# Side-chain swaps in a minibinder against an eL8/eL30/eS12/Gadd45 domain protein

A leucine on a surface helix, with a histidine to one side and two acidic residues to the other, marks the middle of this site. The target is a eukaryotic ribosomal protein eL8/eL30/eS12/Gadd45 domain-containing protein, and the binder is a 64-residue minibinder that meets it with two helices. All structures and outcomes here are computed, and none has been confirmed by experiment.

Target sequence: MTEEVNPKAYPLAEQALTSKIMTLIQQAVNYKQLRRGANEATKTLNRGLSEFIVMAADAEPIEIILHLPLLCEDKNVPYVFVRSKQALGRACGVSRPIVACSVTIDEGSQLKSQIVSIQQEIERLLV

Starting binder: NKNGPVTRRERRRHFRQFRKDLPKYLAAVDEYARFGSPAALRRIRRYGDAWYRFTVRFQESARQ

Structure prediction before any mutation:
Amino acid sequence: MTEEVNPKAYPLAEQALTSKIMTLIQQAVNYKQLRRGANEATKTLNRGLSEFIVMAADAEPIEIILHLPLLCEDKNVPYVFVRSKQALGRACGVSRPIVACSVTIDEGSQLKSQIVSIQQEIERLLV
Amino acid sequence: NKNGPVTRRERRRHFRQFRKDLPKYLAAVDEYARFGSPAALRRIRRYGDAWYRFTVRFQESARQ
Repeated sequence: MTEEVNPKAYPLAEQALTSKIMTLIQQAVNYKQLRRGANEATKTLNRGLSEFIVMAADAEPIEIILHLPLLCEDKNVPYVFVRSKQALGRACGVSRPIVACSVTIDEGSQLKSQIVSIQQEIERLLV
Repeated sequence: NKNGPVTRRERRRHFRQFRKDLPKYLAAVDEYARFGSPAALRRIRRYGDAWYRFTVRFQESARQ
């Protein structure tokens, strides 16, 4: 069988960008700039506190997180899918799968340059 | 040729077609998360399918 990703998971990060995102997420946990879960991601978007949103393409059913792309478009926040909720969970520092998370705004963050770089890469995918 | 930033503006313009449904979509997701309601799951799948059909057209337009 083919290794097909759910076509509803648009845009999908390729391997190099996925690795970059996962590394940043691990650092964001340490700087308390990460909110885990689709509900928490929704809250940060509604409050204007999100730098970008990461979702898992293998969420089942994927429709439980597809309001996030819509909300991101409304709020002009970059968003991207990675392939694995298991890998996303590990990057978030938990032992459970994570289907969505939010990297949050912190004005004095040491992560700012990496966040901006990832935002720019995501925007190129959203052609 | 591509227009770069124009693609985001076009996407936002089309998003307005779904904007009125976003609160209903969020409510259905919350209902499913709290209660596991089969009716809520059917509603979120309907909204997801509608969004998918929109993005397929958008992706196809961007390819060729």

That leucine is target Leu70, and in the starting model binder Phe15, Leu22, Tyr25 and Trp51 gather around it. Farther out, binder Arg11, Arg19 and Asp49 form salt bridges with target Glu73, Asp74 and Lys8, respectively. Each swap is made in the best binder so far, called the current lead, and judged against it.

Variant 1. The Y25N variant is predicted to bind the target about as well as the starting design. On binder helix 1, Tyr25 hydrogen-bonds to the backbone of target Glu63 and rests against Leu66, His67 and Leu70. The much shorter asparagine only grazes His67, while binder Tyr47 picks up a contact with target Leu70. That new contact may offset some of the loss. The starting design remains the current lead.

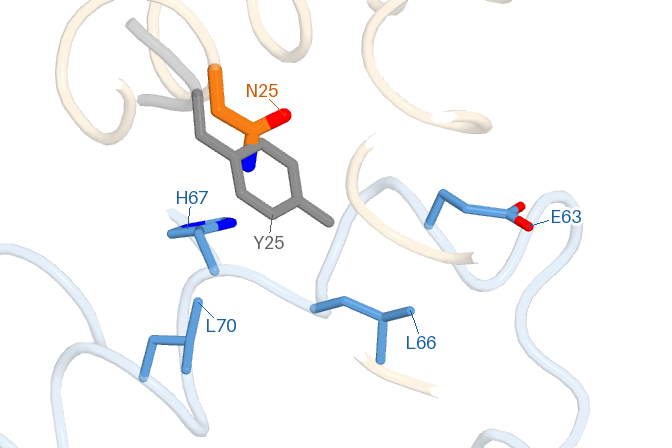
Y25N, with the old side chain in gray, the new one in orange, and target Glu63, Leu66, His67 and Leu70 in blue. Each close-up shows one of several predicted models, with close polar atoms joined by dashes; the text counts only contacts that most of the models share.

Variant 2. With R19K in place, the target is expected to be engaged about as well as by the current lead. Binder Arg19, on helix 1, forms a salt bridge with target Asp74. Lysine keeps that bridge and also lies against the aspartate, so the two positive side chains appear interchangeable here. Arginine stays.

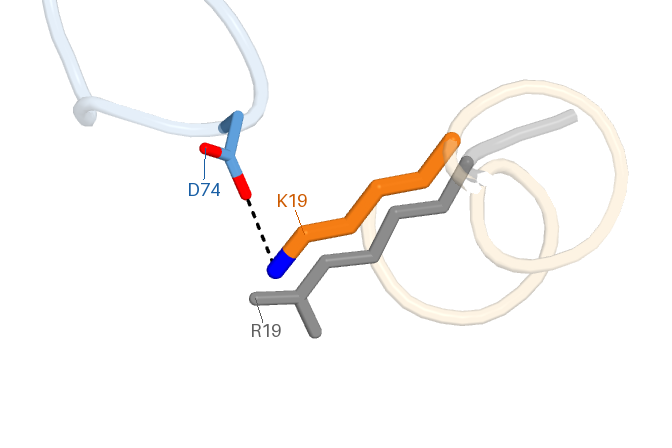
R19K beside target Asp74.

Variant 3. D49P is annotated as a probably neutral change in predicted binding. On binder helix 2, Asp49 pairs with target Lys8 but also sits near the like charge of target Glu63. Proline removes both the attraction and the repulsion and leans on Glu63. The pose shifts, bringing binder Phe18 onto target His67 and Leu71 while binder Trp51 leaves target Pro69. The gains and losses may roughly cancel, and the swap is not kept.

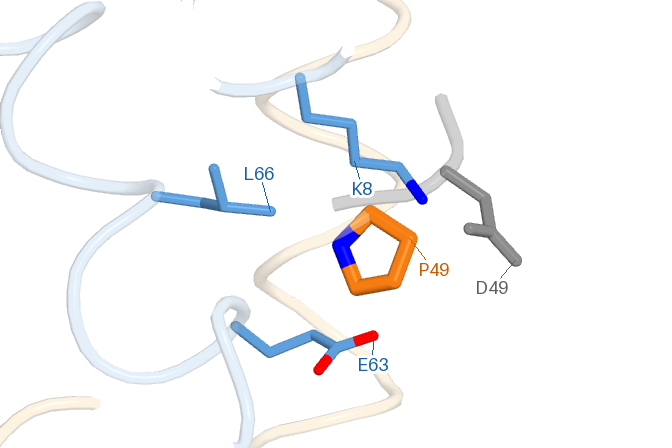
D49P with target Lys8, Glu63 and Leu66.

Variant 4. For predicted binding to the target, W51F is highly beneficial. Binder Trp51, on helix 2, lies against target Pro69 and Leu70, whereas the smaller phenylalanine sits against His67 and Leu70. The binder settles into a new pose, in which its Phe18 reaches target Leu71 and its Tyr25 both touches target Ile64 and hydrogen-bonds to that residue's backbone. In exchange, binder Arg11 loses its salt bridge to target Glu73, and Tyr25 leaves target Leu66. A single ring plausibly fits this part of the target helix better and lets binder helix 1 seat more favorably. W51F is carried forward as the current lead.

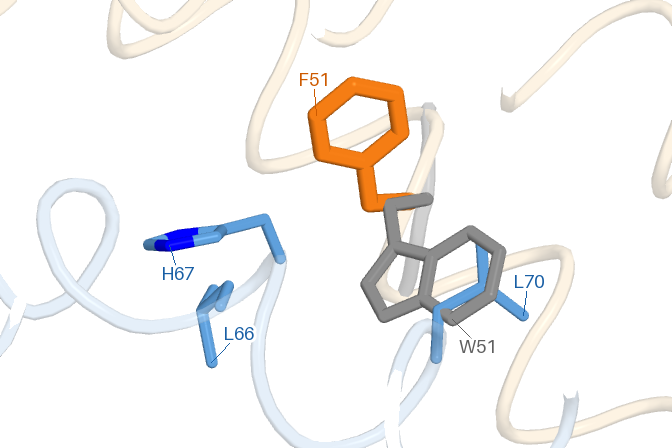
W51F with target Leu66, His67 and Leu70, the old binder superimposed on the new pose.

Variant 5. The F15H variant is predicted to bind the target less well. Binder Phe15, on helix 1, spreads its ring across target Leu70, Glu73 and Asp74. Histidine, smaller and more polar, only brushes Asp74, and the neighboring salt bridge from binder Arg19 disappears too. Binder Thr55 and Phe58 gain contacts with target Leu70 and Glu73, respectively, but these apparently cannot replace a broad nonpolar face. Phenylalanine stays.

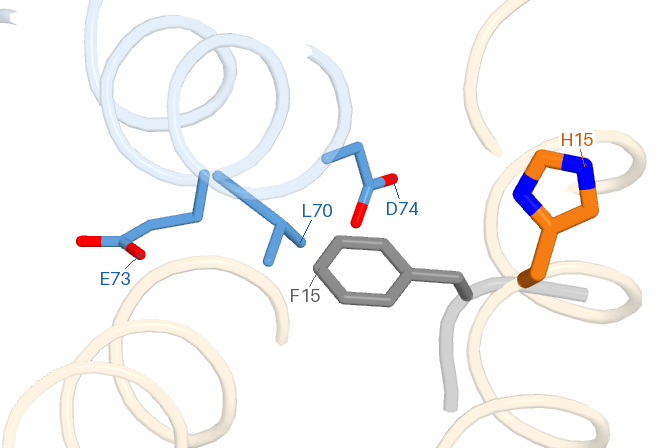
F15H against target Leu70, Glu73 and Asp74.

Variant 6. With D49E in place, modelled binding is about level with that of the current lead. Glutamate lengthens binder residue 49 by one methylene and preserves the salt bridge to target Lys8. Elsewhere, binder Phe18 gains a contact with target His67, and binder Arg63 loses one with target Val127. The same charge meeting the same partner likely accounts for the even result, and the swap is set aside.

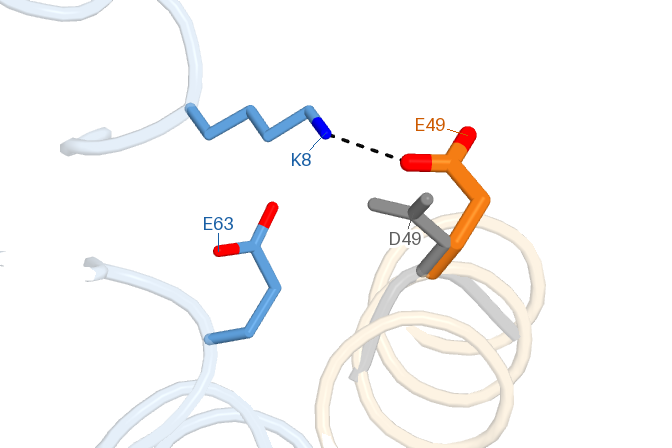
D49E near target Lys8 and Glu63.

Variant 7. G48W is annotated as a far worse binder in the prediction. Gly48, on binder helix 2, has no side chain and only skims target Glu63 and Leu66. Tryptophan contacts both, along with Lys8 and Leu70, but the pose moves and binder Tyr25 loses its hydrogen bonds to target His67 and the Ile64 backbone. The bulky ring probably acts as a wedge where the two proteins approach closely, adding local contacts at the expense of the wider fit. Glycine stays.

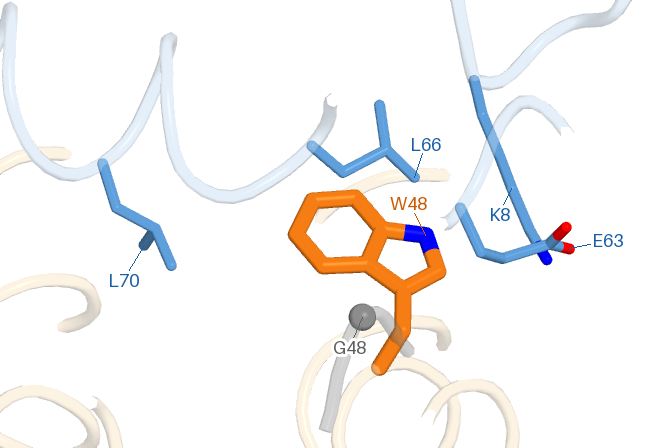
G48W among target Lys8, Glu63, Leu66 and Leu70.

Variant 8. For computed binding to the target, I44T is beneficial. On binder helix 2, isoleucine and threonine both rest on target Glu63 and Ile64. Nearby, binder Val29 takes over from Tyr25 in packing against Ile64. Threonine keeps the branched shape in a smaller, more polar form, which may suit a position beside a glutamate, though the contacts alone do not settle the reason. I44T is kept, making the current lead W51F/I44T.

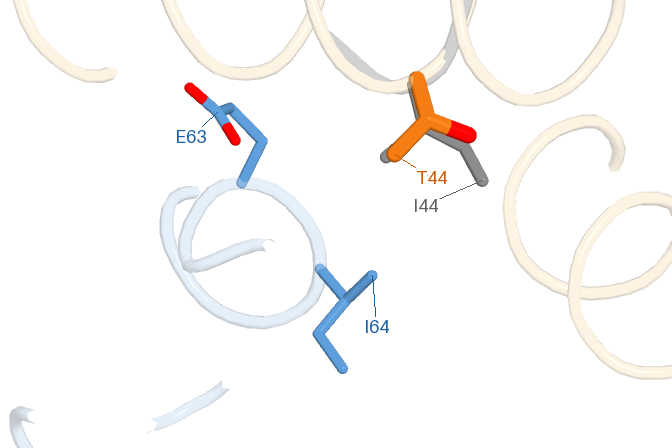
I44T next to target Glu63 and Ile64.

Variant 9. The K2P variant is expected to bind the target about as well as the current lead. Binder residue 2 lies in a loop at the start of the chain, where neither lysine nor proline makes lasting contact with the target. Losing a charge and stiffening the backbone there seems to matter little to the interface. The swap is not carried forward.

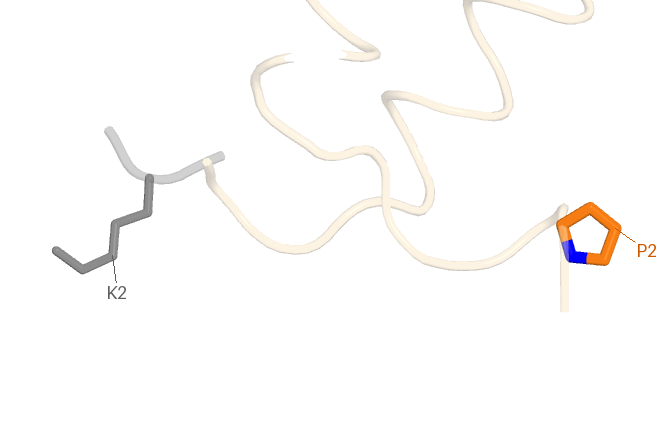
K2P, with the old binder superimposed on the new pose and no target residue near enough to draw.

Variant 10. With F58L in place, the target is predicted to be engaged better than by the current lead. Binder Phe58, toward the end of helix 2, touches target Leu70 and Glu73, and leucine retains only the Glu73 contact. That loss does not explain an improvement. One possibility is that a smaller side chain eases crowding among the aromatic rings around Leu70. The current lead becomes W51F/I44T/F58L.

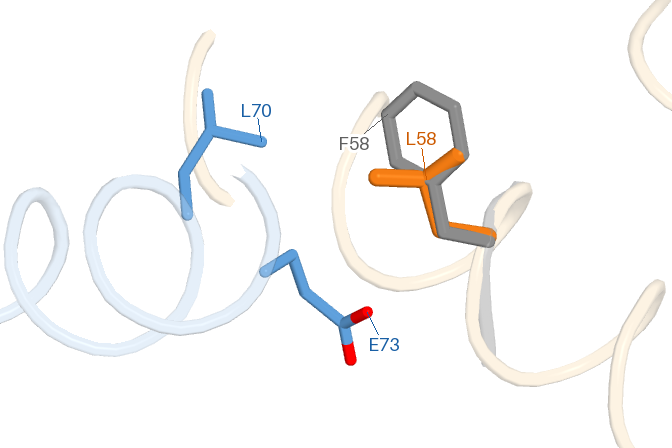
F58L with target Leu70 and Glu73.

Variant 11. R19H is annotated as probably neutral for modelled binding. The salt bridge from binder Arg19 to target Asp74 becomes a hydrogen bond from histidine. Taken with the lysine result, this suggests that a polar partner for Asp74 is sufficient and that a full positive charge is optional. The current lead keeps arginine.

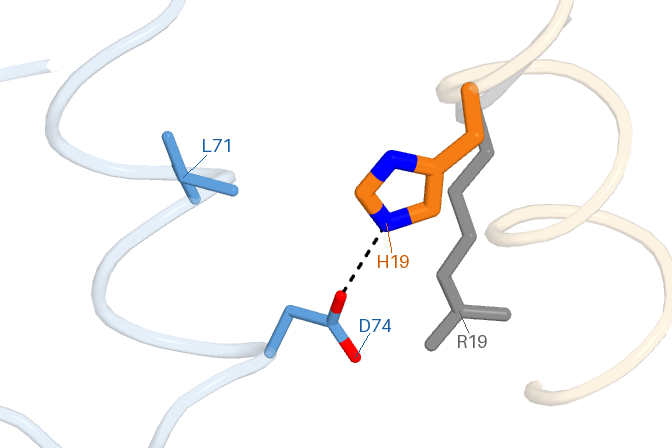
R19H near target Leu71 and Asp74.

Variant 12. For predicted binding to the target, F54L is of little consequence. Binder Phe54, on helix 2, leans on target Leu70, and leucine does the same. The contact appears to be simple nonpolar packing that needs no aromatic ring. The current lead is unchanged.

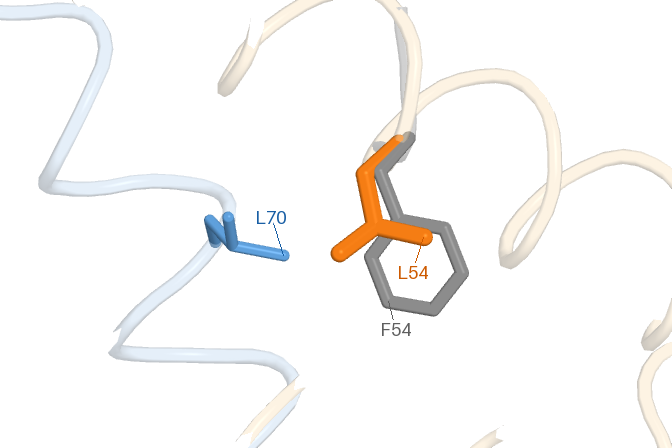
F54L against target Leu70.

Variant 13. The Y25N variant, now built on W51F/I44T/F58L, is predicted to bind the target far worse. In the current lead, binder Tyr25 lies against target His67 and hydrogen-bonds to it and to the backbones of Glu63 and Ile64. Asparagine loses those bonds and hardly reaches His67, while binder Thr55 comes off target Pro69. The same swap is neutral in variant 1, where the tyrosine has a less developed hydrogen-bond network and binder Tyr47 gains a contact. The pose adopted since then seems to depend much more on this residue, so tolerance in one background is a poor guide to another. Tyrosine stays.

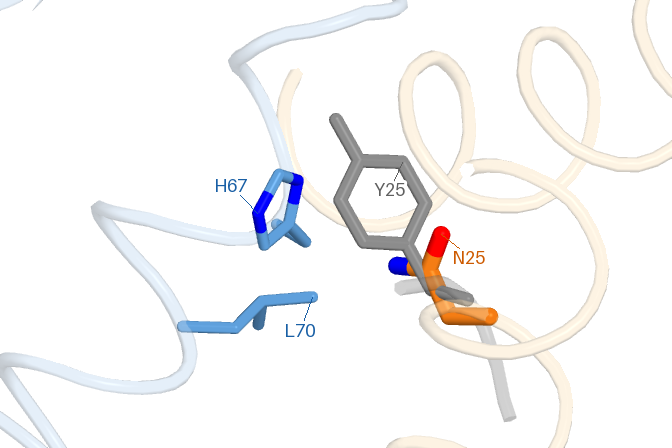
Y25N with target His67 and Leu70, the old binder superimposed on the new pose.

Variant 14. With F18N in place, the target is expected to be engaged far less well than by the current lead. Binder Phe18, on helix 1, covers the adjacent target residues Leu70 and Leu71. Asparagine is short and polar and holds no stable contact with the target. Uncovering part of this nonpolar patch is the likely cost, and the swap is dropped.

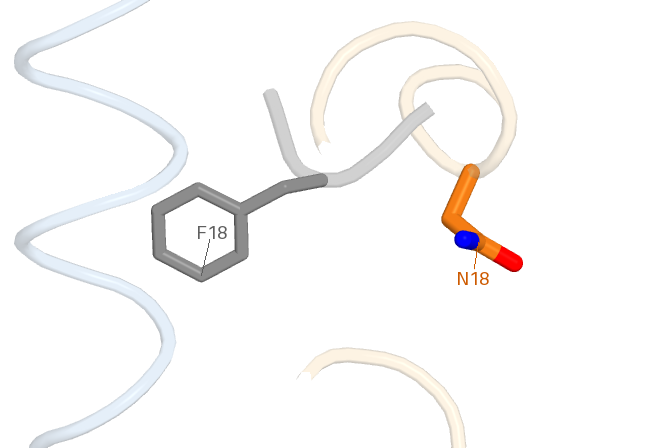
F18N, with the old binder overlaid on the new pose and no target residue close enough to show.

Variant 15. F18M is annotated as a probably neutral change in computed binding. Like phenylalanine, methionine at binder position 18 reaches both target Leu70 and Leu71. Binder Tyr52 also gains a contact with target Leu66, and binder Arg63 a hydrogen bond to target Tyr10. A long, flexible nonpolar chain can apparently stand in for the ring, but it offers no clear advantage and phenylalanine stays.

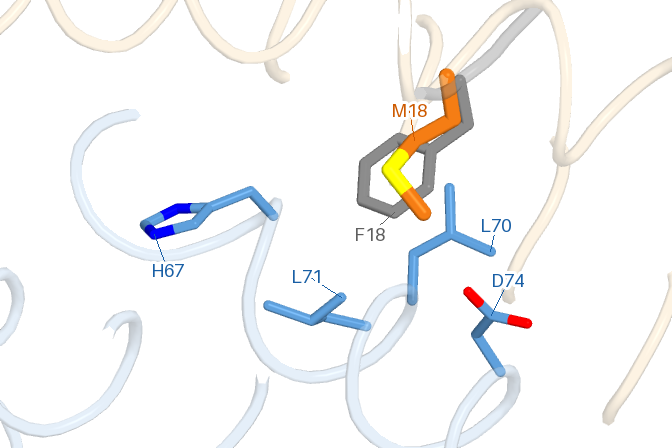
F18M among target His67, Leu70, Leu71 and Asp74.

Variant 16. For modelled binding to the target, Y52Q makes little difference. Binder Tyr52, on helix 2, lies along target Lys8. Glutamine keeps that contact and adds one with Leu66, which suggests that this edge of the site accepts a long polar side chain as readily as an aromatic one. The current lead stands.

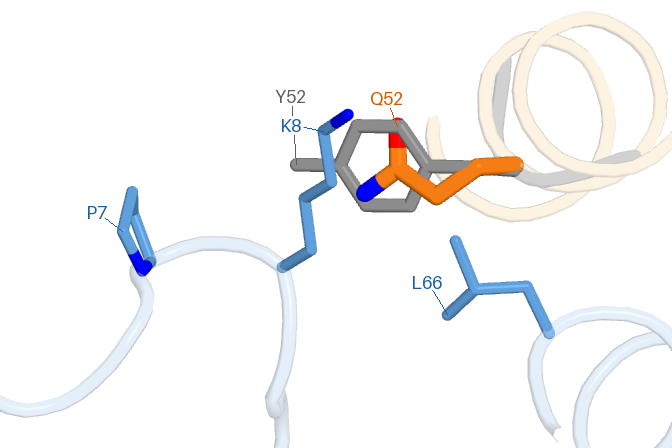
Y52Q with target Pro7, Lys8 and Leu66.

Variant 17. The F18L variant is predicted to bind the target far worse. Leucine at binder position 18 still touches target Leu70 but loses Leu71. Binder Tyr25 also gives up its hydrogen bonds to target His67 and the Ile64 backbone, binder Thr44 leaves Ile64, and binder Arg19 comes near the like charge of target Lys75. Set beside asparagine and methionine, this implies that nonpolar character is not enough: the side chain probably needs the reach to span both leucines. The swap is not kept.

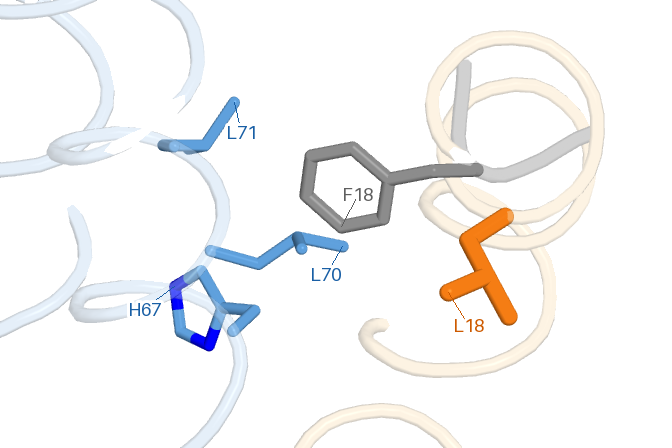
F18L beside target His67, Leu70 and Leu71.

The best design overall is W51F/I44T/F58L, from variant 10. It is predicted to bind far better than the starting design, and its interface is modelled with confidence.

Final binder: NKNGPVTRRERRRHFRQFRKDLPKYLAAVDEYARFGSPAALRRTRRYGDAFYRFTVRLQESARQ

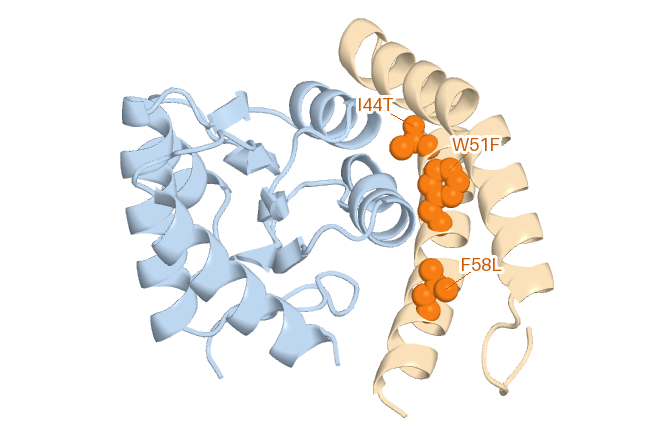
The whole final complex, with the target in pale blue, the binder in pale orange and the side chains changed by W51F/I44T/F58L as orange spheres.

The predictions favor a binder that covers target Leu70 and Leu71 with well-fitted nonpolar side chains and anchors itself by hydrogen bonds around target His67. On binder helix 1, that means phenylalanine at 15, phenylalanine or methionine at 18, and, in the final pose, tyrosine at 25 to reach His67 and the backbones of target Glu63 and Ile64. On binder helix 2, they favor less bulk: phenylalanine over tryptophan at 51, threonine over isoleucine at 44, and leucine over phenylalanine at 58. Binder positions 2, 19, 49, 52 and 54 tolerate the swaps tried. The changes to avoid in the binder, by these predictions, are a smaller polar side chain at 15 or 25, a residue at 18 that falls short of target Leu71, and a large ring in place of the glycine at 48.